# Mutating a nanobody against a RelE/ParE family toxin

The target is a type II toxin-antitoxin system RelE/ParE family toxin from Planctomycetia.

Target sequence: MKPARLHSLAQAEIVRAVAFYNDARAGLGDEFADEVEAAIARIERHPKAAPPDRNGYRKCVVGKRFPYAIFYYEYDAHVWVASVYHSSREPDAWTDRTPETGDSN

Starting nanobody, numbered sequentially along the chain: QVQLVESGGGLVQAGGSLRLSCAASGRSLRPYNFGWFRQAPGKEREFVAVVGGLLGRTDYAHSVKGRFTISRDNAKNTVYLQMNSLKPEDTAVYYCAVSVYGPSRDDYDYWGQGTQVTVSS

Computed backbone of the complex, before any changes:
């Protein structure tokens, strides 16, 4: 098991998505947050289970109800979540992100 | 709009305890990071503690580590600061704050109005 660390922009993406879904239906954003947390827990237990995607990252789909994926990279001591990204947006918006201080090992 | 209201401040003797609350109203703050800060008269505002929204991770200023505990109750949309073994140096106005980004000590989007904590010798 490797603990996850989130890029600050990945955190911001989650916050915005939760707000979007809560505005659409009361409580729906909290359900989205639960699905993201569950997906991160799966990544922590099995860092290599999700298929490779681009630039050495892996892609883990967030639940069937939400068109989001978690893009992450596995380091020796932790996994680094670069983005939680909506499938219908530009796919390369997050690929320039680099680990924040202390994230890369 | 998100509104943050602190409560639980007051006067306490050195060695005593207080529990501060920060109630958020408006919308769920489930994914947000919550921080506590304090400002003593004539001093700059300083970081006290943070709890992460999604992963629930905590961090503390060295001056309070082991004495203060931050926690959150998502059902009540409320964050707490349990302050034990209080010292006169802990005297300050305590503020809660919310950040969209990770556990930054300096980049918070919404602030409460503050609650006074006074620790007498």
């Amino acid at each position: 098991m490797k603990p996850a660390r989130l890029h600050s922009l990945a955190q911001a993406e989650i916050v915005r998505a939760v707000a979007f879904y809560n505005d659409a239906r009361a409580g729906l954003g909290d359900e989205f947050a639960d699905e993201v947390e569950a997906a991160i827990a799966r990544i922590e237990r099995h860092p290599k289970a999700a298929p490779p995607d681009r630039n050495g990252y892996r892609k883990c789909v967030v639940g069937k109800r939400f068109p989001y994926a978690i893009f992450y990279y596995e380091y020796d001591a932790h996994v680094w979540v670069a983005s939680v990204y909506h499938s219908s947006r530009e796919p390369d918006a997050w690929t320039d992100r680099t680990p924040e201080t202390g994230d890369s090992n | 709009q998100v509104q943050l209201v602190e409560s639980g401040g007051g006067l306490v003797q050195a060695g005593g305890s207080l529990r501060l609350s920060c109630a958020a109203s408006g919308r769920s703050l489930r994914p947000y990071n919550f921080g506590w800060f304090r400002q003593a008269p004539g001093k700059e505002r300083e970081f006290v503690a943070v709890v992460g929204g999604l992963l629930g991770r905590t961090d503390y200023a060295h001056s309070v580590k082991g004495r203060f505990t931050i926690s959150r109750d998502n059902a009540k949309n409320t964050v707490y600061l349990q302050m034990n073994s209080l010292k006169p140096e802990d005297t300050a106005v305590y503020y809660c704050a919310v950040s969209v980004y990770g556990p930054s000590r300096d980049d918070y989007d919404y602030w409460g109005q503050g609650t006074q904590v006074t620790v007498s010798s």

All structures and outcomes here come from computer prediction, with no experiment to confirm them.

## Design 1: P103V

Q: Binder Pro103, in CDR3, has no steady target contact. Would P103V be predicted to bind better or worse than the starting nanobody, our first baseline?

A: Neither; about the same. The valine rests against target Ser8, apparently too small a contact to matter. The baseline stays.

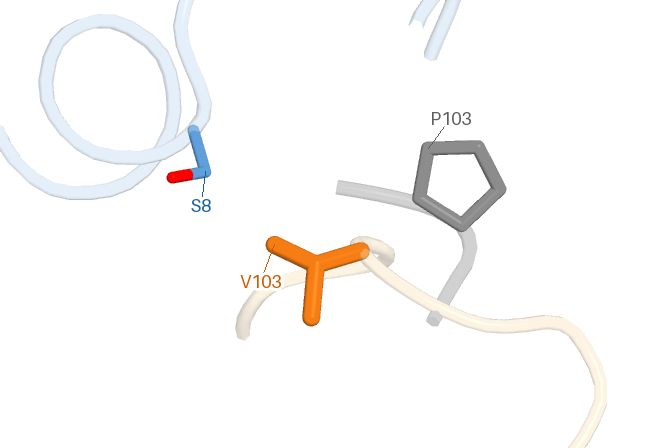
P103V near target Ser8, with the old side chain gray, the new one orange and target residues blue. The close-ups each come from a single predicted structure, whose polar contacts are dashed; only those that persist from model to model count as bonds in the text.

## Design 2: V100E/Y101S/P103V

Q: In CDR3, Val100 packs against target Ala12 and Val15, Tyr101 meets target Ser8, Leu9 and Ala12, and Pro103 is free. Does V100E/Y101S/P103V retain, exceed or fall short of the baseline's predicted binding?

A: It exceeds it, and all three mutations enter the baseline. Glu100 makes a backbone hydrogen bond to target Gln11, while Ser101 and Val103 only graze the target. P103V alone was neutral, which points to the other two, but these sparse contacts don't explain the gain.

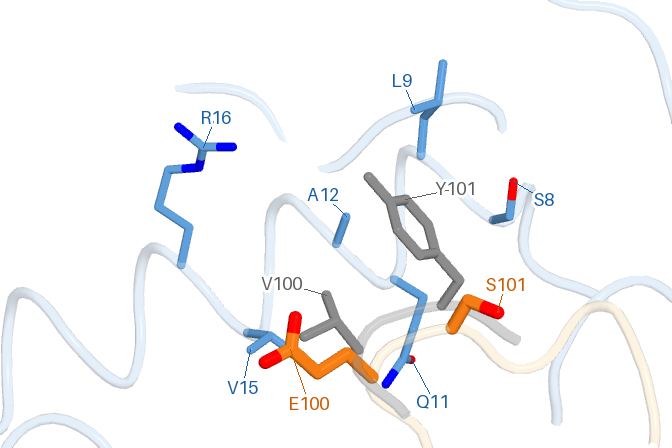
Y101S and V100E near target Ser8, Gln11, Ala12 and Val15.

## Design 3: P31V

Q: Pro31, in CDR1, makes a backbone hydrogen bond to target Gln11 and sits against target Val15 and Val18. Does P31V show enhanced predicted affinity?

A: Yes, and it joins the baseline. Val31 keeps those contacts and also reaches target Ile14. Its compact, branched side chain probably fits this hydrophobic face of the helix more fully.

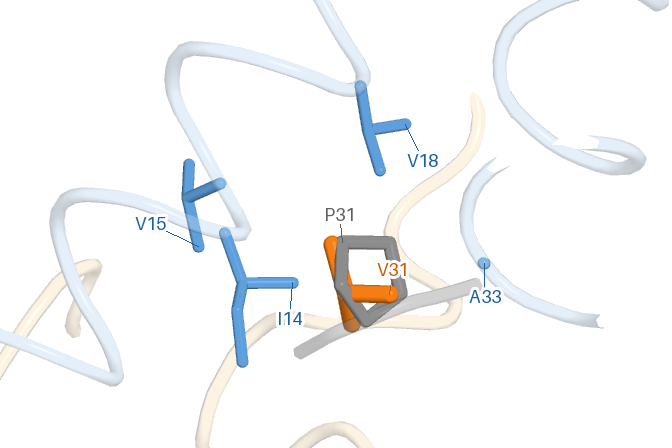
P31V beside target Ile14, Val15 and Val18.

## Design 4: S104G

Q: Binder Ser104, in CDR3, makes no lasting target contact. Should S104G be considered a predicted gain in binding?

A: No, it is neutral and is not kept. Glycine makes no contact either, so the serine side chain seems dispensable.

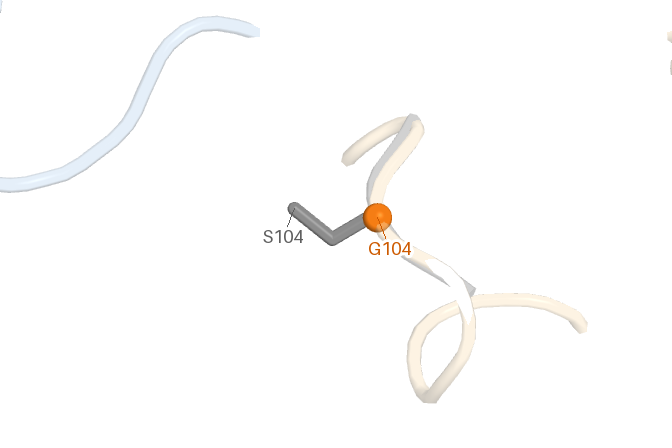
S104G, with no target residue close enough to draw.

## Design 5: Y32K/N33R/L54F

Q: In CDR1, Tyr32 leans on target Val15 and Asn33 grazes target Gln11. CDR2's Leu54 meets target Ala33, Val36 and Glu37. True or false: the model favors Y32K/N33R/L54F over the baseline.

A: False; predicted binding is far worse, and the pose shifts. Phe54 adds target Ile14 and Ile40, but Lys32 leaves Val15 and Arg33 only brushes target Asn105. Losing hydrophobic cover on Val15 may contribute, though no single mutation can be blamed.

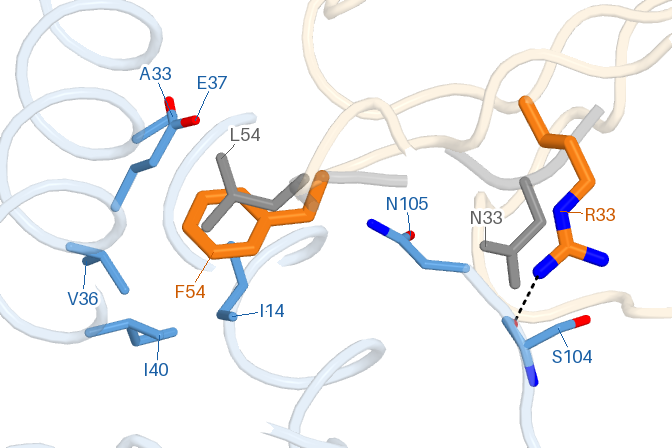
L54F and N33R with target Ile14, Val36, Ile40 and Asn105.

## Design 6: G53K/D59E

Q: In CDR2, Gly53 lies just within reach of target Gln11, and Asp59 has no steady partner. Would G53K/D59E be predicted to bind better or worse?

A: Far worse, with no reliable placement of the nanobody. A long lysine may not fit where glycine sat, but D59E is not tested separately.

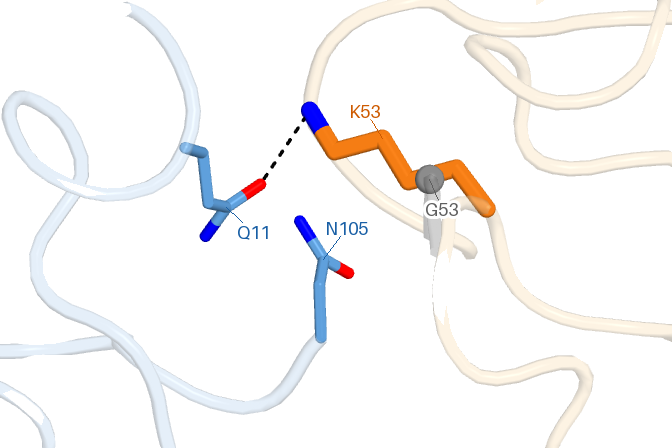
G53K with target Gln11 and Asn105.

## Design 7: F34V

Q: Phe34, in CDR1, does not engage the target. Does F34V retain, exceed or fall short of the baseline's modelled binding?

A: It retains it, and the baseline stands. Valine also stays clear of the target, which probably explains the tolerance.

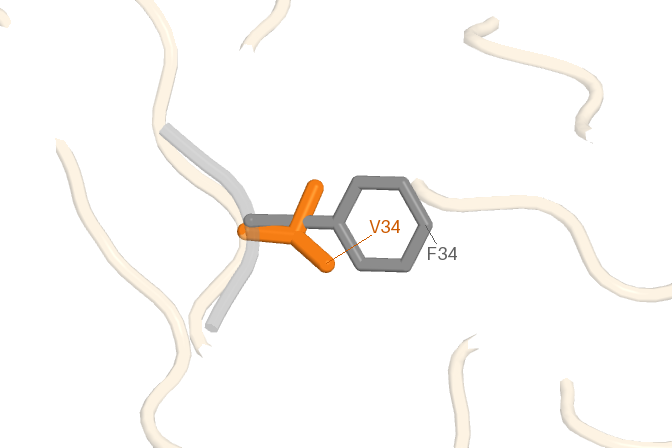
F34V, with no target residue near enough to show.

## Design 8: L54M/G102N/V103T

Q: Leu54 contacts target Ala33, Val36 and Glu37, while CDR3's Gly102 and Val103 skim target Ser8 and Asn105, respectively. Does L54M/G102N/V103T show enhanced predicted affinity?

A: No, it is comparable and is not adopted. Met54 trades Ala33 for target Leu6 and Ile14, Asn102 hydrogen-bonds to the target backbone at Leu6 and Asn105, and Thr103 stays marginal. Binder Glu100 and Ser101 lose their packing, so gains and losses may cancel.

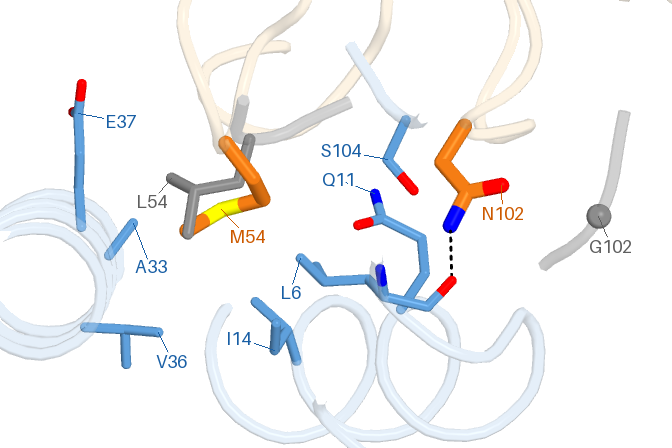
L54M and G102N among target Leu6, Ile14, Val36 and Glu37.

## Design 9: V31S/Y32F

Q: Val31 touches target Gln11, Ile14, Val15 and Val18, and Tyr32 shares Val15. Should V31S/Y32F count as a predicted gain in binding?

A: No, it loses binding. Ser31 only grazes Val15 and Val18 and lacks the backbone bond to Gln11, while Phe32 has no steady contact. A small polar serine likely covers this patch poorly, although either mutation could be responsible.

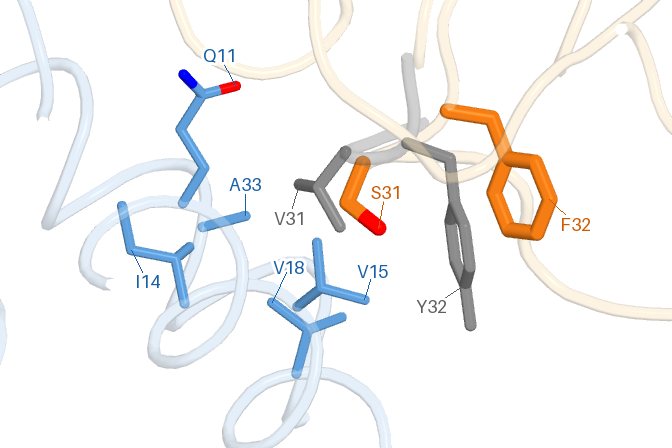
V31S and Y32F near target Ile14, Val15 and Val18.

## Design 10: Y32K/D59Y/S101Y

Q: Tyr32 rests on target Val15, Asp59 is free, and Ser101 now meets target Ser8. True or false: Y32K/D59Y/S101Y is expected to favor binding.

A: False; it strongly disfavors it. Tyr59 reaches target Asp103 and Tyr101 reaches Val15, but Lys32 holds nothing. Both designs containing Y32K fare badly, suggesting that a charge suits this position poorly, though neither isolates it.

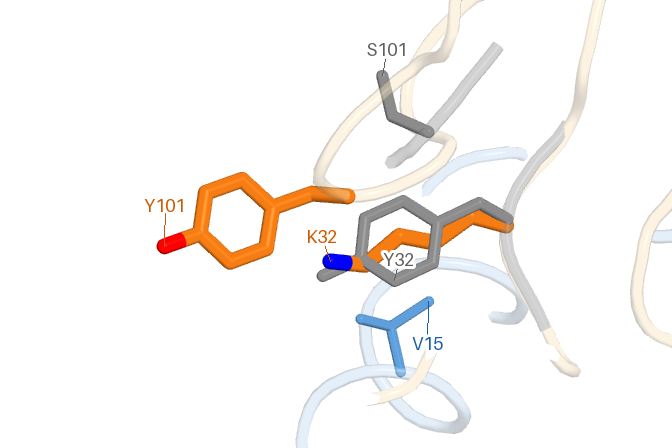
S101Y and Y32K near target Val15, with the old binder laid onto the new pose.

## Design 11: N33G/R57K

Q: Asn33 brushes target Gln11. Arg57, in CDR2, hydrogen-bonds to the backbone of target Ala4 and forms a salt bridge with target Glu44. Would N33G/R57K be predicted to bind better or worse?

A: Worse. Gly33 makes no steady contact, and Lys57 loses both of arginine's interactions and sits near the like charge of target Arg5. Lysine's shorter reach and fewer hydrogen-bond donors could explain this, but N33G may also contribute.

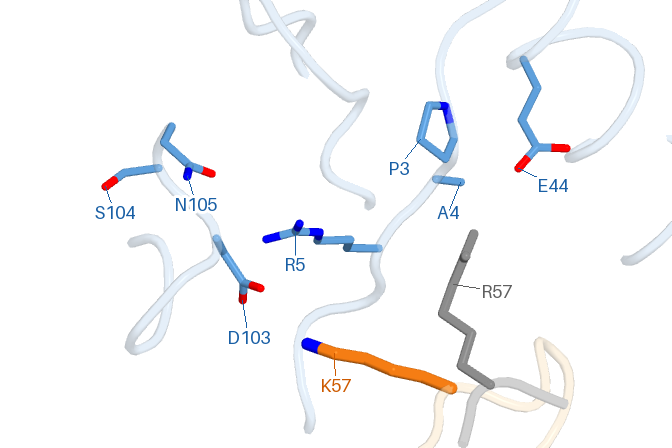
R57K with target Ala4, Arg5 and Glu44.

## Design 12: V31W

Q: Val31 nestles against target Ile14, Val15 and Val18. Does V31W retain, exceed or fall short of the baseline's computed binding?

A: It falls far short, and no trustworthy pose emerges. Tryptophan is probably too bulky for a space that accommodates proline or valine.

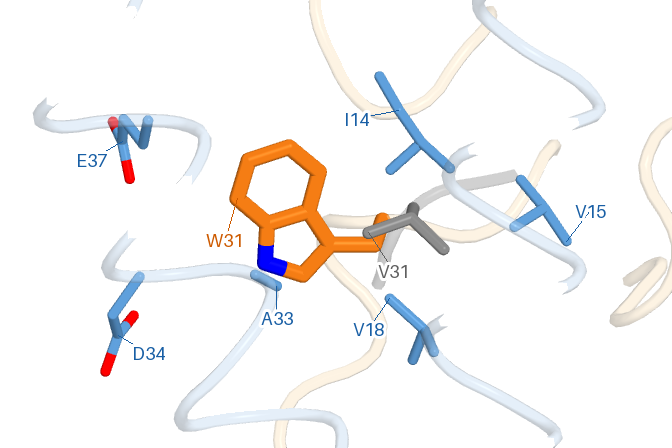
V31W beside target Ile14, Val15, Val18 and Ala33.

## Design 13: Y32L

Q: Tyr32 packs against target Val15. Does Y32L show enhanced predicted affinity?

A: No, it is comparable, so tyrosine stays. Leucine preserves the Val15 contact, suggesting that nonpolar packing matters more here than the ring or hydroxyl.

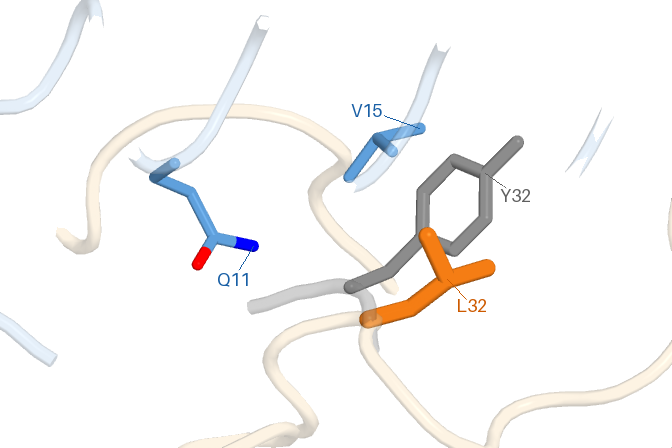
Y32L near target Gln11 and Val15.

## Design 14: S28N

Q: Ser28, in CDR1, only brushes target Asp30 in the baseline. Should S28N be considered a predicted gain in binding?

A: No, it is neutral and is set aside. Asn28 hydrogen-bonds to Asp30, but one such bond may do little more than replace a bond to water.

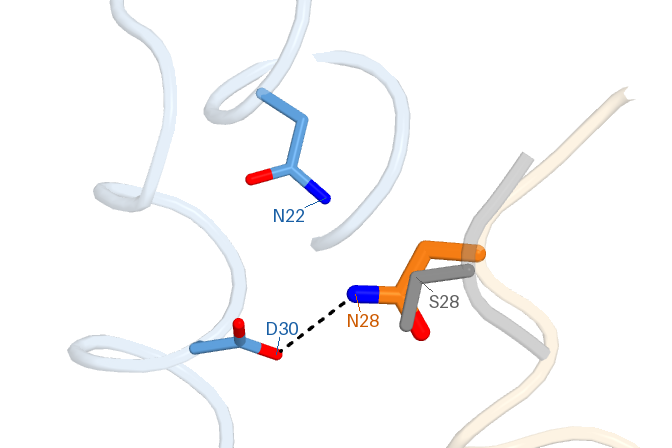
S28N near target Asn22 and Asp30.

## Design 15: G53R

Q: Gly53 makes only glancing contact with target Gln11. True or false: G53R would favor binding in the model.

A: False; it is far worse. Arg53 hydrogen-bonds to Gln11, but the pose moves, binder Val31 loses target Gln11 and Ile14, and binder Tyr32 loses target Val15. Together with design 6, this suggests there is no room for a long, charged side chain.

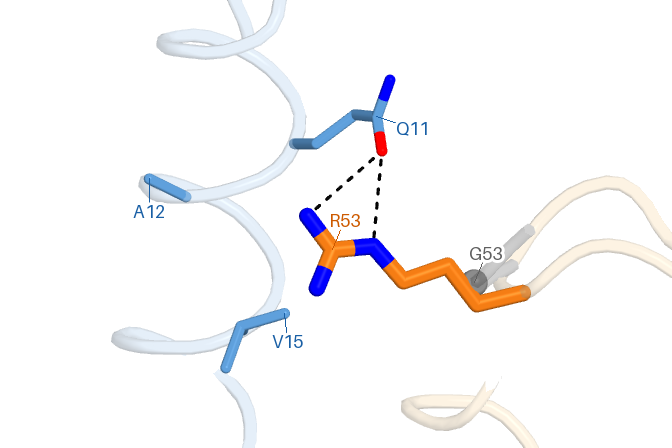
G53R with target Gln11, Ala12 and Val15.

## Design 16: R30K

Q: Arg30, in CDR1, forms salt bridges with target Asp34 and Glu37 and a hydrogen bond to the backbone of target Asp30. Would R30K be predicted to bind better or worse?

A: Worse. Lys30 keeps Asp34 and rests on target Ala33, but loses the other two links. Arginine's broad guanidinium group can apparently serve several partners where lysine's single amine cannot.

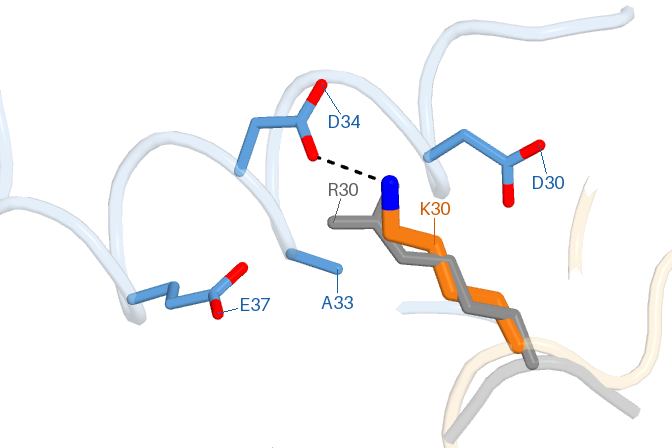
R30K facing target Asp30, Ala33, Asp34 and Glu37.

## Design 17: S28T/Y108F

Q: Ser28 skims target Asp30, and CDR3's Tyr108 has no steady target contact. Does S28T/Y108F retain, exceed or fall short of the baseline's predicted binding?

A: It exceeds it and becomes the baseline. Thr28 hydrogen-bonds to target Asn22 and Asp30 and packs against target Val18, while binder Arg27 gains Asn22 and a salt bridge to target Asp23. Some contacts go, including binder Arg57's bond to target Ala4. Threonine's pairing of hydroxyl and methyl plausibly suits this mixed surface. Phe108 stays off the target, though its contribution cannot be excluded.

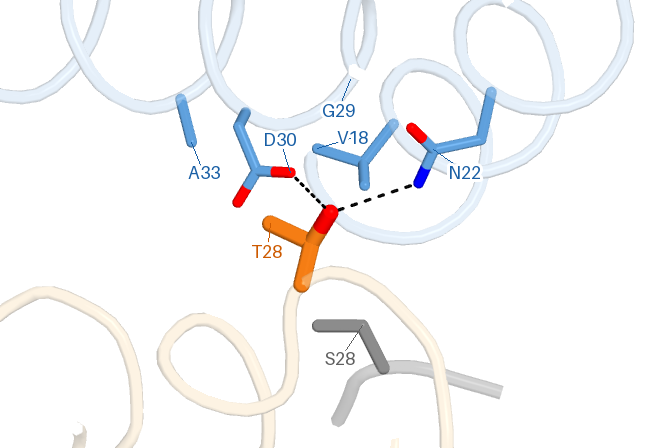
S28T among target Val18, Asn22 and Asp30.

## Design 18: V50L

Q: Val50, in CDR2, lightly touches target Asn105. Does V50L show enhanced predicted affinity?

A: No, it is greatly diminished. Leu50 has no steady contact, the pose shifts, and binder Arg27 loses target Asn22 and Asp23. The larger side chain may disturb the nanobody's own loop packing, but its contacts don't establish a cause.

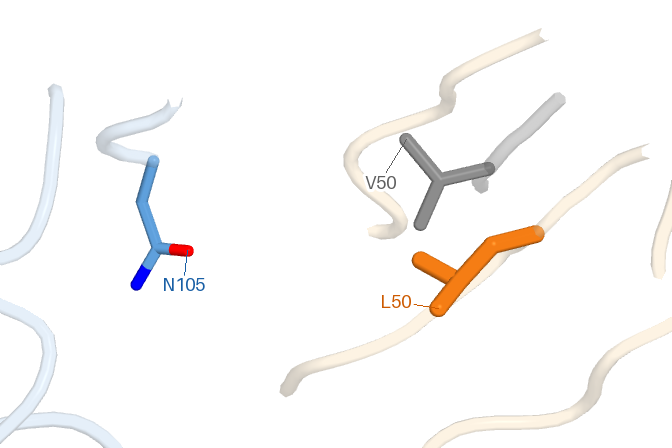
V50L near target Asn105.

## What this target wants

Design 17 is the best overall, carrying S28T/P31V/V100E/Y101S/P103V/Y108F, and is predicted to bind far better than the start.

Final sequence: QVQLVESGGGLVQAGGSLRLSCAASGRTLRVYNFGWFRQAPGKEREFVAVVGGLLGRTDYAHSVKGRFTISRDNAKNTVYLQMNSLKPEDTAVYYCAVSESGVSRDDFDYWGQGTQVTVSS

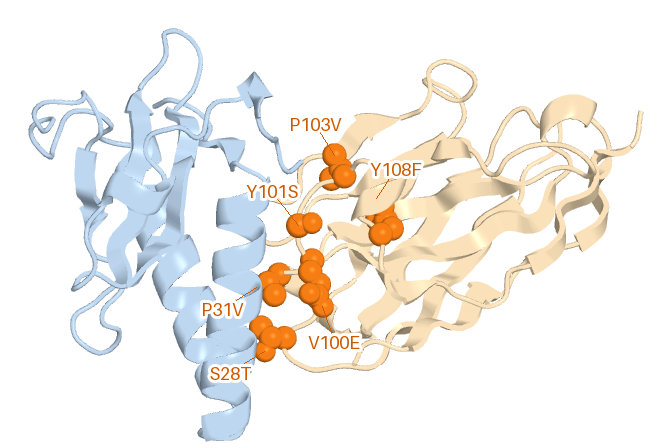
The final complex, with the target pale blue, the binder pale orange and the changed side chains as orange spheres.

The predictions favor an interface led by CDR1. Arg30 spans target Asp34 and Glu37, Arg27 pairs with target Asp23, and Thr28 offers both hydrogen bonding and packing. The target's Ile14, Val15 and Val18 patch suits a compact hydrophobic residue at binder position 31, preferably valine, and tyrosine or leucine at 32.

In CDR2, nonpolar Leu54 and Leu55 cover target Val36, Leu6 and Ile40. Arg57 is worth keeping cautiously, since its partners change in the final model. CDR3 makes lighter contacts, and the predictions favor Glu100, Ser101 and Val103 as a set.

The models argue against enlarging binder Val50 or Gly53, placing tryptophan at 31 and swapping Arg30 for lysine. With less certainty, they also disfavor serine at 31 and lysine at 32 or 57. Above all, a new contact appears to help little if it unsettles CDR1's hold on the target.